# Design review: a minibinder against an Mth938-like domain

The target is an Mth938-like domain-containing protein from a Xanthomonadales bacterium, and the sequence used here may be only one domain of it. The binder is an 84-residue minibinder. Structures and binding effects alike are computed estimates, and only experiments could confirm them.

Target sequence: MQLIENIDPGVNVIIAVDNSSITLNEDVLLQTCIINNNCLLTDLSLTSLQGLEPVHIEHLLSTDPELIILGSGVQHIFPDVEILDPIATQNIGFEVMNNKSAARTYNILVAEGRKVACLLVIHTQQP

Starting binder sequence: MLELFRKLFKEVIEAYYNEDQGVDIVEVEKKGVIFKVYLTEKHVLIAAISSKKRFPVPIVKKSKFKSDEEIVEYVKDKIDELLN

Here is the predicted structure of the unmutated complex.
């Protein structure tokens, strides 16, 4: 797991999303990631929402977001509901959608000044 | 169960199967708040999506109820509780 902080005073902006990649600011990411307003987490060893583990939920919660967005990537699946229990008690908004919709929603909300943690699943195998 | 939500819960603004997620969704607007109700095979989840106020996300197993009508009533009551 690799943390990359954005030292620019602006927020992270998701420029583009396709089936195998995410363009964040000027970087192209080829793996599942968690993006919030000014941090990026990679190397999550996660290729499906069905593979969510408590550690991924802990990372999503770690910035005390107002909303958690789970981008499902190219798979037509909903996460295992029992893994979501820690979110349910935290008074945090929650949505599941495809990666394109997740990126659009994330960009809109962070531009409004809201704290958003966004997970985008990429099915690409981790090295 | 989507039809029952449309018939029995007047604040429902849309009810549909979401092919991207493989789950039934009921969208409800009440007192200026939009909720997404996720109806999976085994669970019901109620998430507020359009409010600046933070809400918990109630999660319940469908097996707790004897009928789809009881599930609809549970969702109606829970949304009212969240808004109170």
């Amino acid at each position: 797991m690799q943390l990359i902080e954005n030292i620019d005073p602006g927020v992270n902006v998701i420029i583009a999303v396709d089936n195998s990649s995410i363009t964040l600011n000027e970087d192209v990411l080829l793996q599942t990631c968690i993006i919030n307003n000014n941090c990026l987490l990679t190397d999550l060893s996660l290729t499906s929402l069905q593979g969510l583990e408590p550690v991924h939920i802990e990372h999503l919660l770690s910035t005390d977001p107002e909303l958690i967005i789970l981008g499902s990537g190219v798979q037509h699946i909903f996460p295992d509901v029992e893994i979501l229990d820690p979110i349910a008690t935290q008074n945090i908004g929650f949505e599941v959608m495809n990666n394109k919709s997740a990126a659009r929603t994330y960009n809109i909300l962070v531009a409004e000044g809201r704290k958003v943690a966004c997970l985008l699943v990429i099915h690409t195998q981790q090295p | 169960m989507l039809e029952l939500f449309r018939k029995l819960f007047k604040e429902v603004i849309e009810a549909y199967y979401n092919e991207d997620q493989g789950v039934d969704i009921v969208e409800v607007e009440k007192k200026g708040v939009i909720f997404k109700v996720y109806l999976t095979e085994k669970h019901v989840l109620i998430a507020a999506i359009s409010s600046k106020k933070r809400f918990p996300v109630p999660i319940v197993k469908k097996s707790k109820f004897k009928s789809d009508e009881e599930i609809v009533e549970y969702v109606k009551d829970k949304i009212d509780e969240l808004l109170n």

The target site combines a short strand, F94 to M97, with a helical stretch that includes V81, L84, D85 and A88. Loops surround them: D64 to E66 on one side, Q75 to F78 on another, and N91 to G93 leading into the strand. The surface is mixed, with greasy patches at F78, V81 and F94 and acidic side chains at D64, E82 and E95.

The starting binder meets this site mostly through strands and loops. Its loop residues E19 and D20 make backbone hydrogen bonds to target H76, and neighboring Q21 pairs backbone to backbone with target F78. V23, Y38, T40 and L45 gather around F78, while H43, L45 and I59 cover V81. At the other end, binder R54 forms a salt bridge with target D64, and V57 sits against A88.

Each design below carries one substitution and is compared with the incumbent, the best design so far. At the outset, that is the starting binder.

## Q21M

Q21M is likely a wash, and the starting binder remains the incumbent. Q21 lies in a binder loop, where it hydrogen-bonds to target S72, pairs through its backbone with F78 and rests on V96. M21 keeps contact with S72 and V96, but both hydrogen bonds disappear from the model. The nonpolar methionine probably gains about as much against V96 as the lost polar contacts cost.

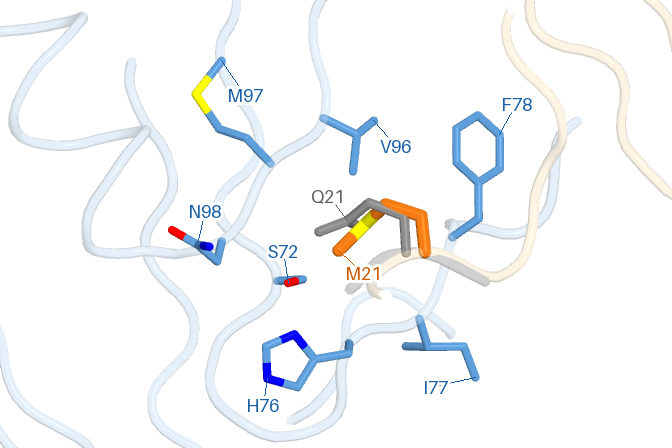
Q21M in close-up, with the old side chain gray, the new one orange and target residues, including S72, F78 and V96, blue. Dashes in these pictures mark polar contacts in a single prediction; some don't hold up in repeat predictions, and the text doesn't count them.

## Y38V

Predicted affinity for the Y38V variant goes down, so the incumbent is unchanged. Y38 sits on a binder strand and lays its aromatic ring against target F78. For V38, the model gives no reliable placement from which to read contacts. The likeliest reason for the drop is size: valine is much smaller than tyrosine and has no ring to cover F78.

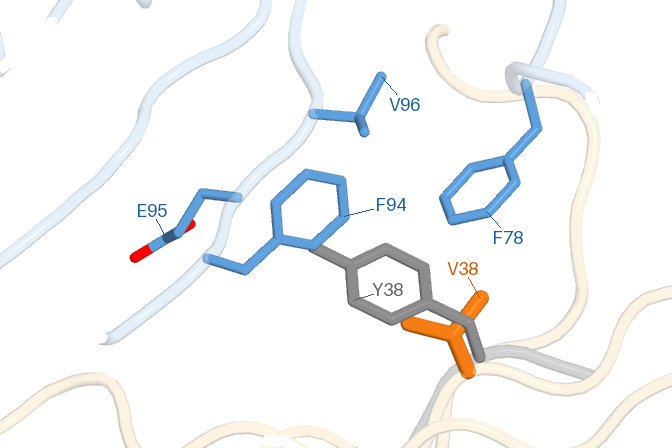
Y38V in close-up, with target residues F78, F94, E95 and V96.

## Q21I

Where Q21I is made, this binder's predicted affinity climbs by a large margin, and the design becomes the incumbent. The glutamine's hydrogen bond to target S72 is lost. I21 keeps the backbone pairing with F78, however, and its side chain now touches F78, V96 and M97. Binder D20 also gains contact with N98. A nonpolar side chain plausibly suits this greasy patch better than glutamine does, and unlike methionine at this position, isoleucine retains the backbone pairing in the model.

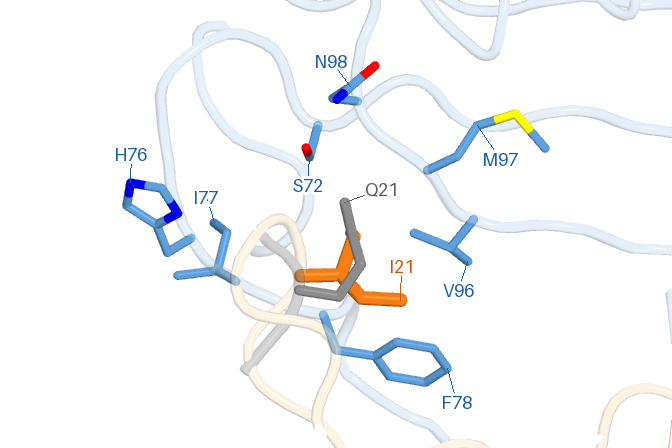
Q21I in close-up, with target residues including S72, F78, V96 and M97.

## H43S

If H43S is tested, it should come out level with the running best, by prediction, so the Q21I design stays the incumbent. H43 is a strand residue resting on target V81, and the smaller S43 still touches it. Elsewhere, F55 gains a backbone pairing with target I92, and binder K61 gains a salt bridge with target E82. These additions do not lift the prediction, perhaps because serine offers V81 less surface than histidine.

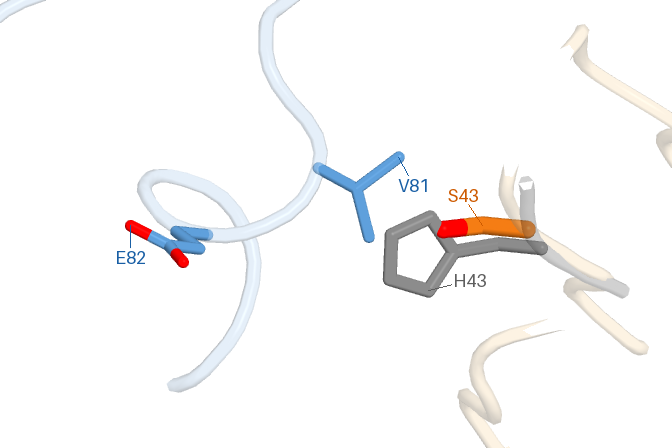
H43S in close-up, with target residues V81 and E82.

## E19S

E19S, a loop substitution in the binder, is expected to strengthen binding to the target, and it joins Q21I in the new incumbent. The backbone hydrogen bond from position 19 to target H76 is present before and after, and neither side chain has a listed contact of its own. The one recorded gain is a backbone pairing between binder F55 and target I92, at a different part of the interface. The contacts therefore leave the improvement largely unexplained.

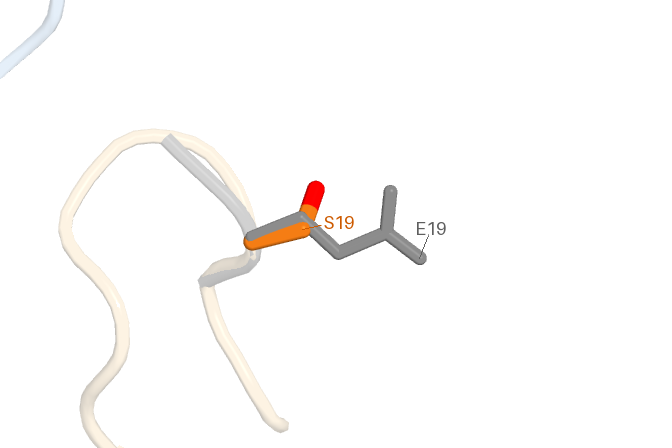
E19S in close-up, where no target residue is close enough to be drawn.

## R54I

R54I is likely a large setback, and the incumbent holds. R54, in a binder loop, forms a salt bridge with target D64, hydrogen-bonds to that residue's backbone and lies against E66 and N91. I54 touches only E66 and I92. Backbone pairings from F55 to I92 and from V57 to A88 are also lost, as is V57's packing on A88. Isoleucine cannot answer the negative charge of D64, which probably accounts for much of the drop.

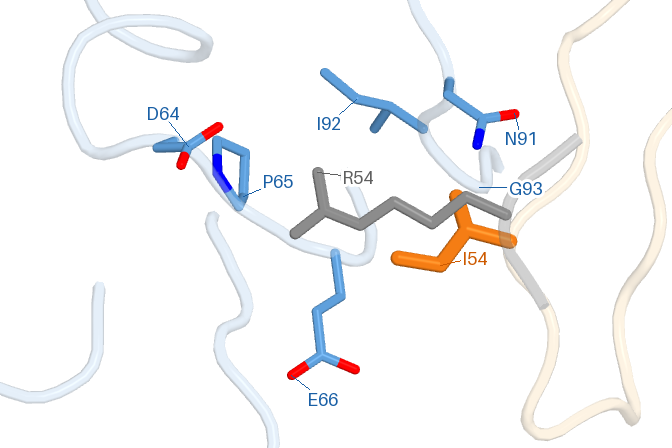
R54I in close-up, with target residues including D64, E66, N91 and I92.

## R54V

Predicted affinity for the R54V variant goes down, again by a wide margin, and the incumbent stays in place. V54 touches target N91 and I92, but the salt bridge and hydrogen bond to D64 are gone. The same neighboring contacts made by F55 and V57 vanish as well. As with isoleucine, an uncharged side chain likely leaves D64 without its partner.

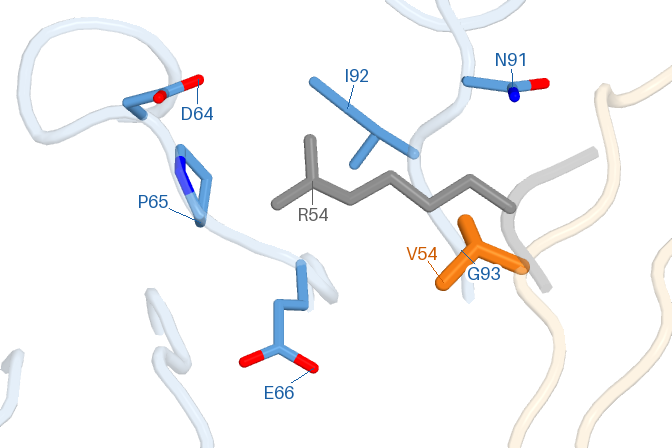
R54V in close-up, with target residues including D64, E66, N91 and I92.

## S51G

Where S51G is made, this binder's predicted affinity slips, and the incumbent is kept. S51 is a loop residue at the margin of the interface, with only a faint contact to target R114. G51 has the same faint contact, and nothing else in the interface is reported to change. The contacts do not explain the loss.

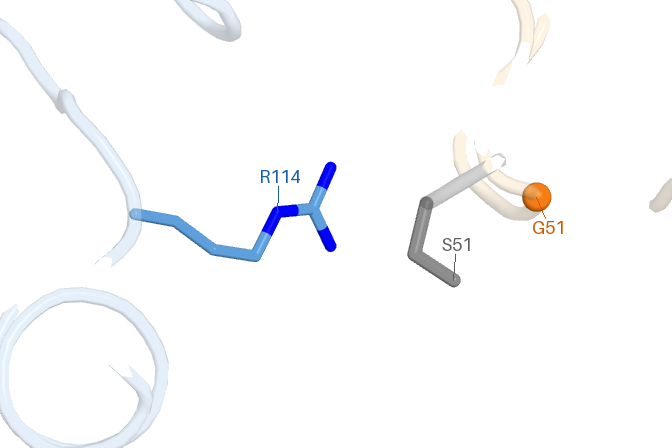
S51G in close-up, with target residue R114.

## H43K

If H43K is tested, it should come out far behind the running best, according to the prediction, so H43 remains. Like histidine and serine at this strand position, K43 touches target V81, so the contact list alone does not separate the three. Lysine's charge is a reasonable suspect: it is a poor match for nonpolar V81, whereas serine is small and neutral.

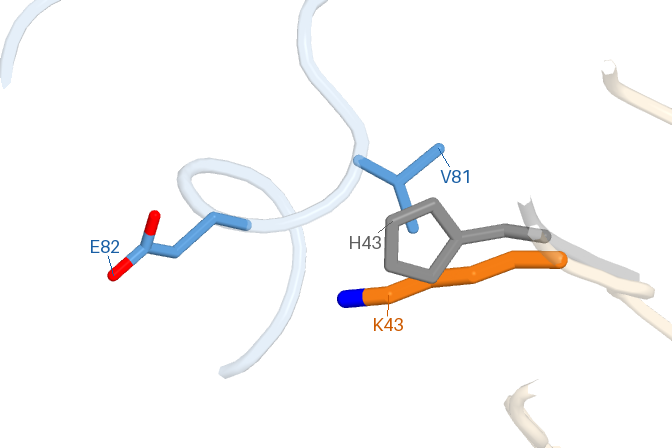
H43K in close-up, with target residues V81 and E82.

## F55H

F55H, a loop substitution in the binder, is expected to weaken binding to the target, and F55 is retained. In the incumbent, F55 pairs backbone to backbone with target I92. With H55 that pairing is gone, leaving only slight contact with N91 and I92. Histidine is also smaller and more polar than phenylalanine, which may make it less at home here.

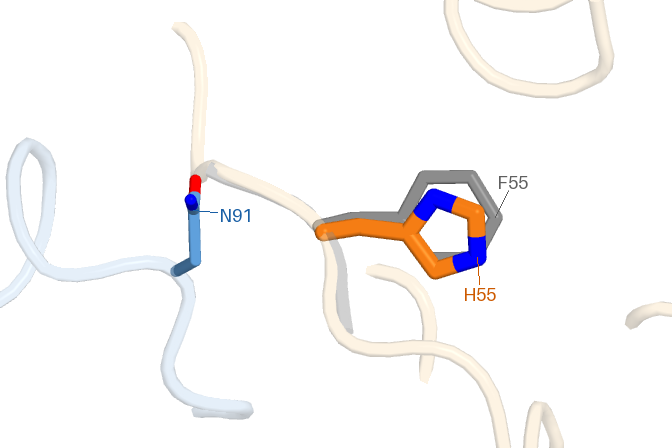
F55H in close-up, with target residue N91.

## G22H

G22H is likely a large setback, and the incumbent keeps its glycine. G22, on a binder strand, only grazes target H76 and I77. H22 gains more contact: it rests on H76, and its side chain hydrogen-bonds to that residue's backbone. D20 also gains a backbone hydrogen bond to H76, but S19 loses its own, and I21 loses its backbone pairing with F78. The bulk of histidine probably disturbs neighbors that glycine leaves undisturbed.

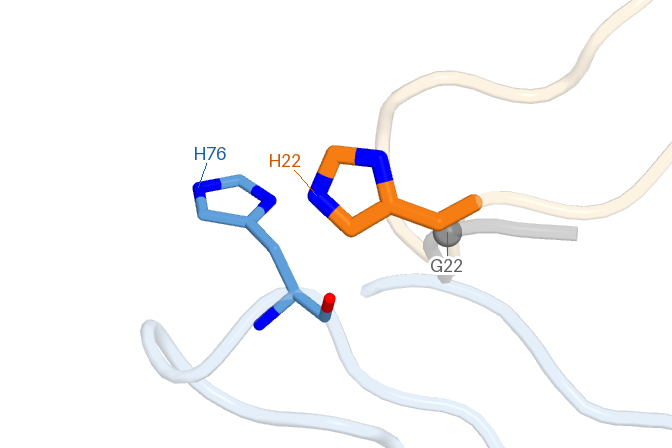
G22H in close-up, with target residue H76.

## A48R

Predicted affinity for the A48R variant goes down sharply, and the incumbent is unchanged. A48 is a loop residue with only marginal contact to target G93. R48 reaches little more, grazing G93 and F94. Meanwhile, binder R54 gains a hydrogen bond to the backbone of P65 but loses its packing on E66. A long, charged side chain probably costs more here than its faint contacts return.

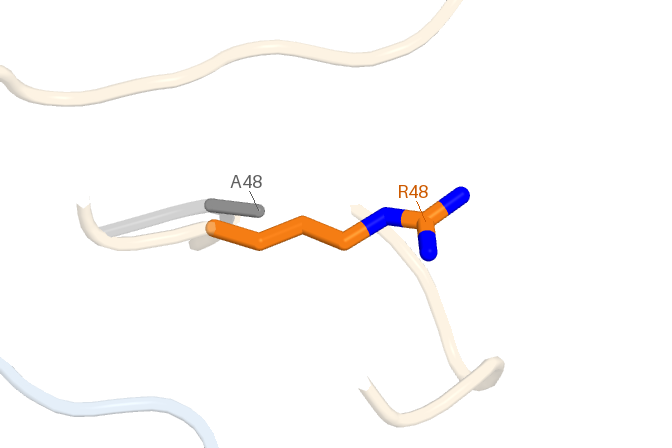
A48R in close-up, where no target residue is close enough to be drawn.

## V57G

Where V57G is made, this binder's affinity is predicted to slip, so V57 stays. V57 is a loop residue that pairs with target A88 through its backbone and covers it with its side chain. G57 keeps the pairing but loses the packing. Y38 and L45 gain contact with F94, while F55 loses its pairing with I92. The missing nonpolar side chain is the likeliest cause, though the neighboring shifts blur the picture.

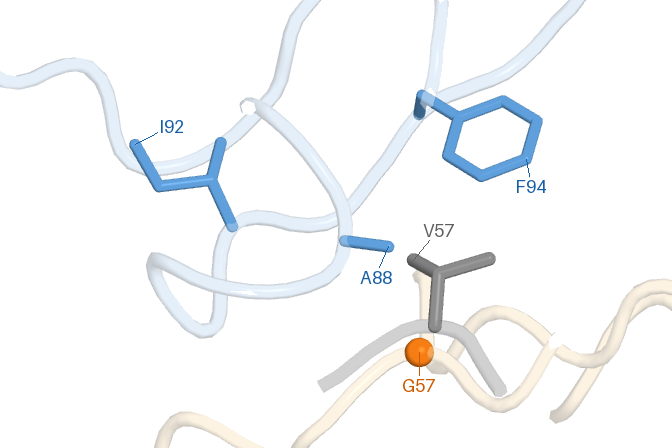
V57G in close-up, with target residues A88, I92 and F94.

## I59T

If I59T is tested, it should come out behind the running best, as modelled, and the incumbent holds. I59 is a strand residue set against target V81 and A88. T59 only grazes V81. V57 gains contact with F94, but F55 again loses its pairing with I92. Threonine's hydroxyl is probably a weaker match than isoleucine's fully nonpolar side chain for this greasy spot.

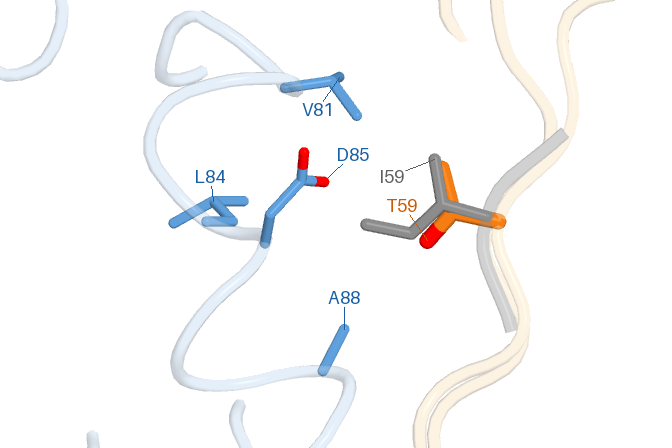
I59T in close-up, with target residues V81, L84, D85 and A88.

## A47P

A47P, a loop substitution in the binder, is expected to strengthen binding to the target, and it joins Q21I and E19S in the new incumbent. Both alanine and proline rest on target F94. Around them, K36 gains contact with E95, and Y38 and L45 gain contact with F94. R54 loses its packing on E66, and the backbone pairings of F55 with I92 and V57 with A88 disappear. The added contact around F94 may outweigh those losses.

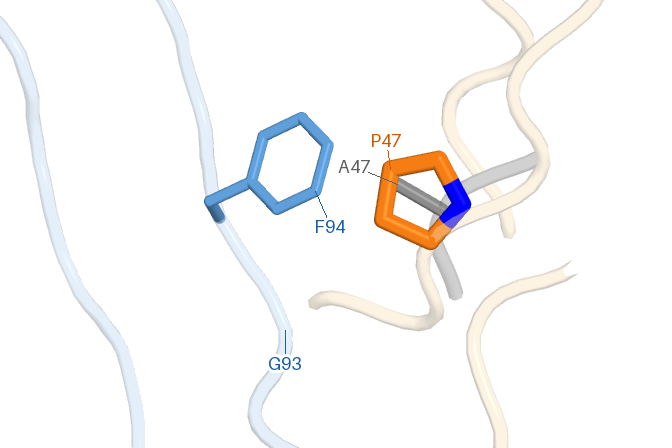
A47P in close-up, with target residues G93 and F94.

## I59A

I59A is likely a large setback, and the incumbent keeps I59. The isoleucine covers target V81, which A59 only grazes. Contacts from K36 to E95 and from I49 to L67 and E95 are also lost, while P56 gains contact with T89. Alanine is probably too small to cover V81.

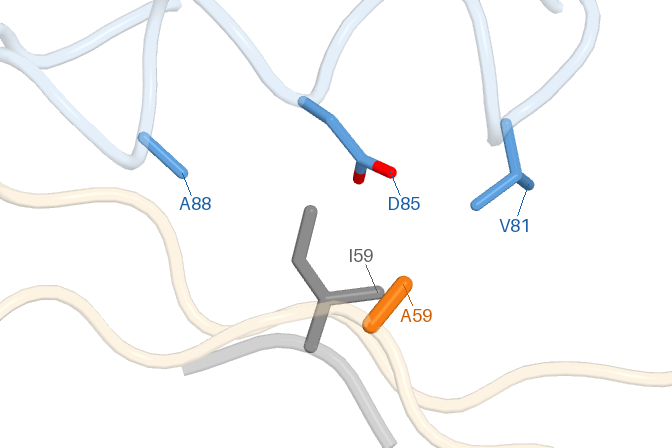
I59A in close-up, with target residues V81, D85 and A88.

## The overall best design

The overall best is the starting binder with Q21I, E19S and A47P, predicted to bind far better than the original.

Final binder sequence: MLELFRKLFKEVIEAYYNSDIGVDIVEVEKKGVIFKVYLTEKHVLIPAISSKKRFPVPIVKKSKFKSDEEIVEYVKDKIDELLN

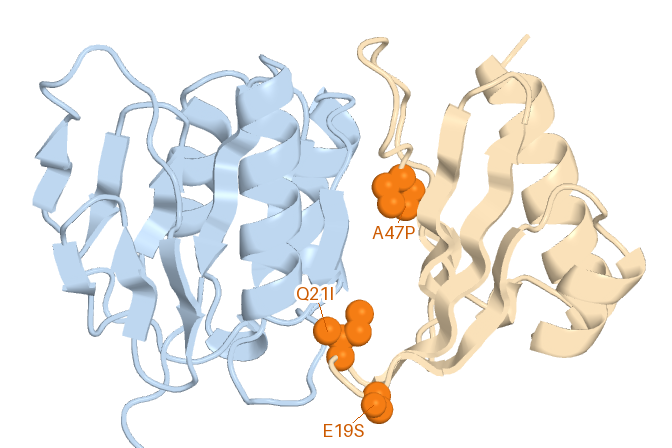
The whole final complex, with the target pale blue, the binder pale orange and the side chains that differ from the start shown as orange spheres.

## What this target wants from a binder

The predictions favor nonpolar side chains over the target's greasy patches. At position 21, beside F78, V96 and M97, isoleucine is strongly preferred to glutamine, while methionine merely matches glutamine. Y38 is worth keeping as a large aromatic against F78. I59 should stay large and nonpolar over V81, since both threonine and alanine fall behind. V57 appears to earn its place against A88, and proline is favored over alanine at position 47, beside F94.

Charge matters most at position 54, where arginine answers D64 and neither isoleucine nor valine can replace it. At position 43, over V81, histidine and serine are predicted to be equivalent, but lysine is best avoided.

Tight or marginal positions call for restraint: G22 and A48 both fare much worse with larger side chains, even where contacts are gained. F55 is preferred to histidine, although its backbone pairing with I92 is no dependable guide, since A47P improves the prediction without it. Serine is favored at both 19 and 51, for reasons the contacts leave open.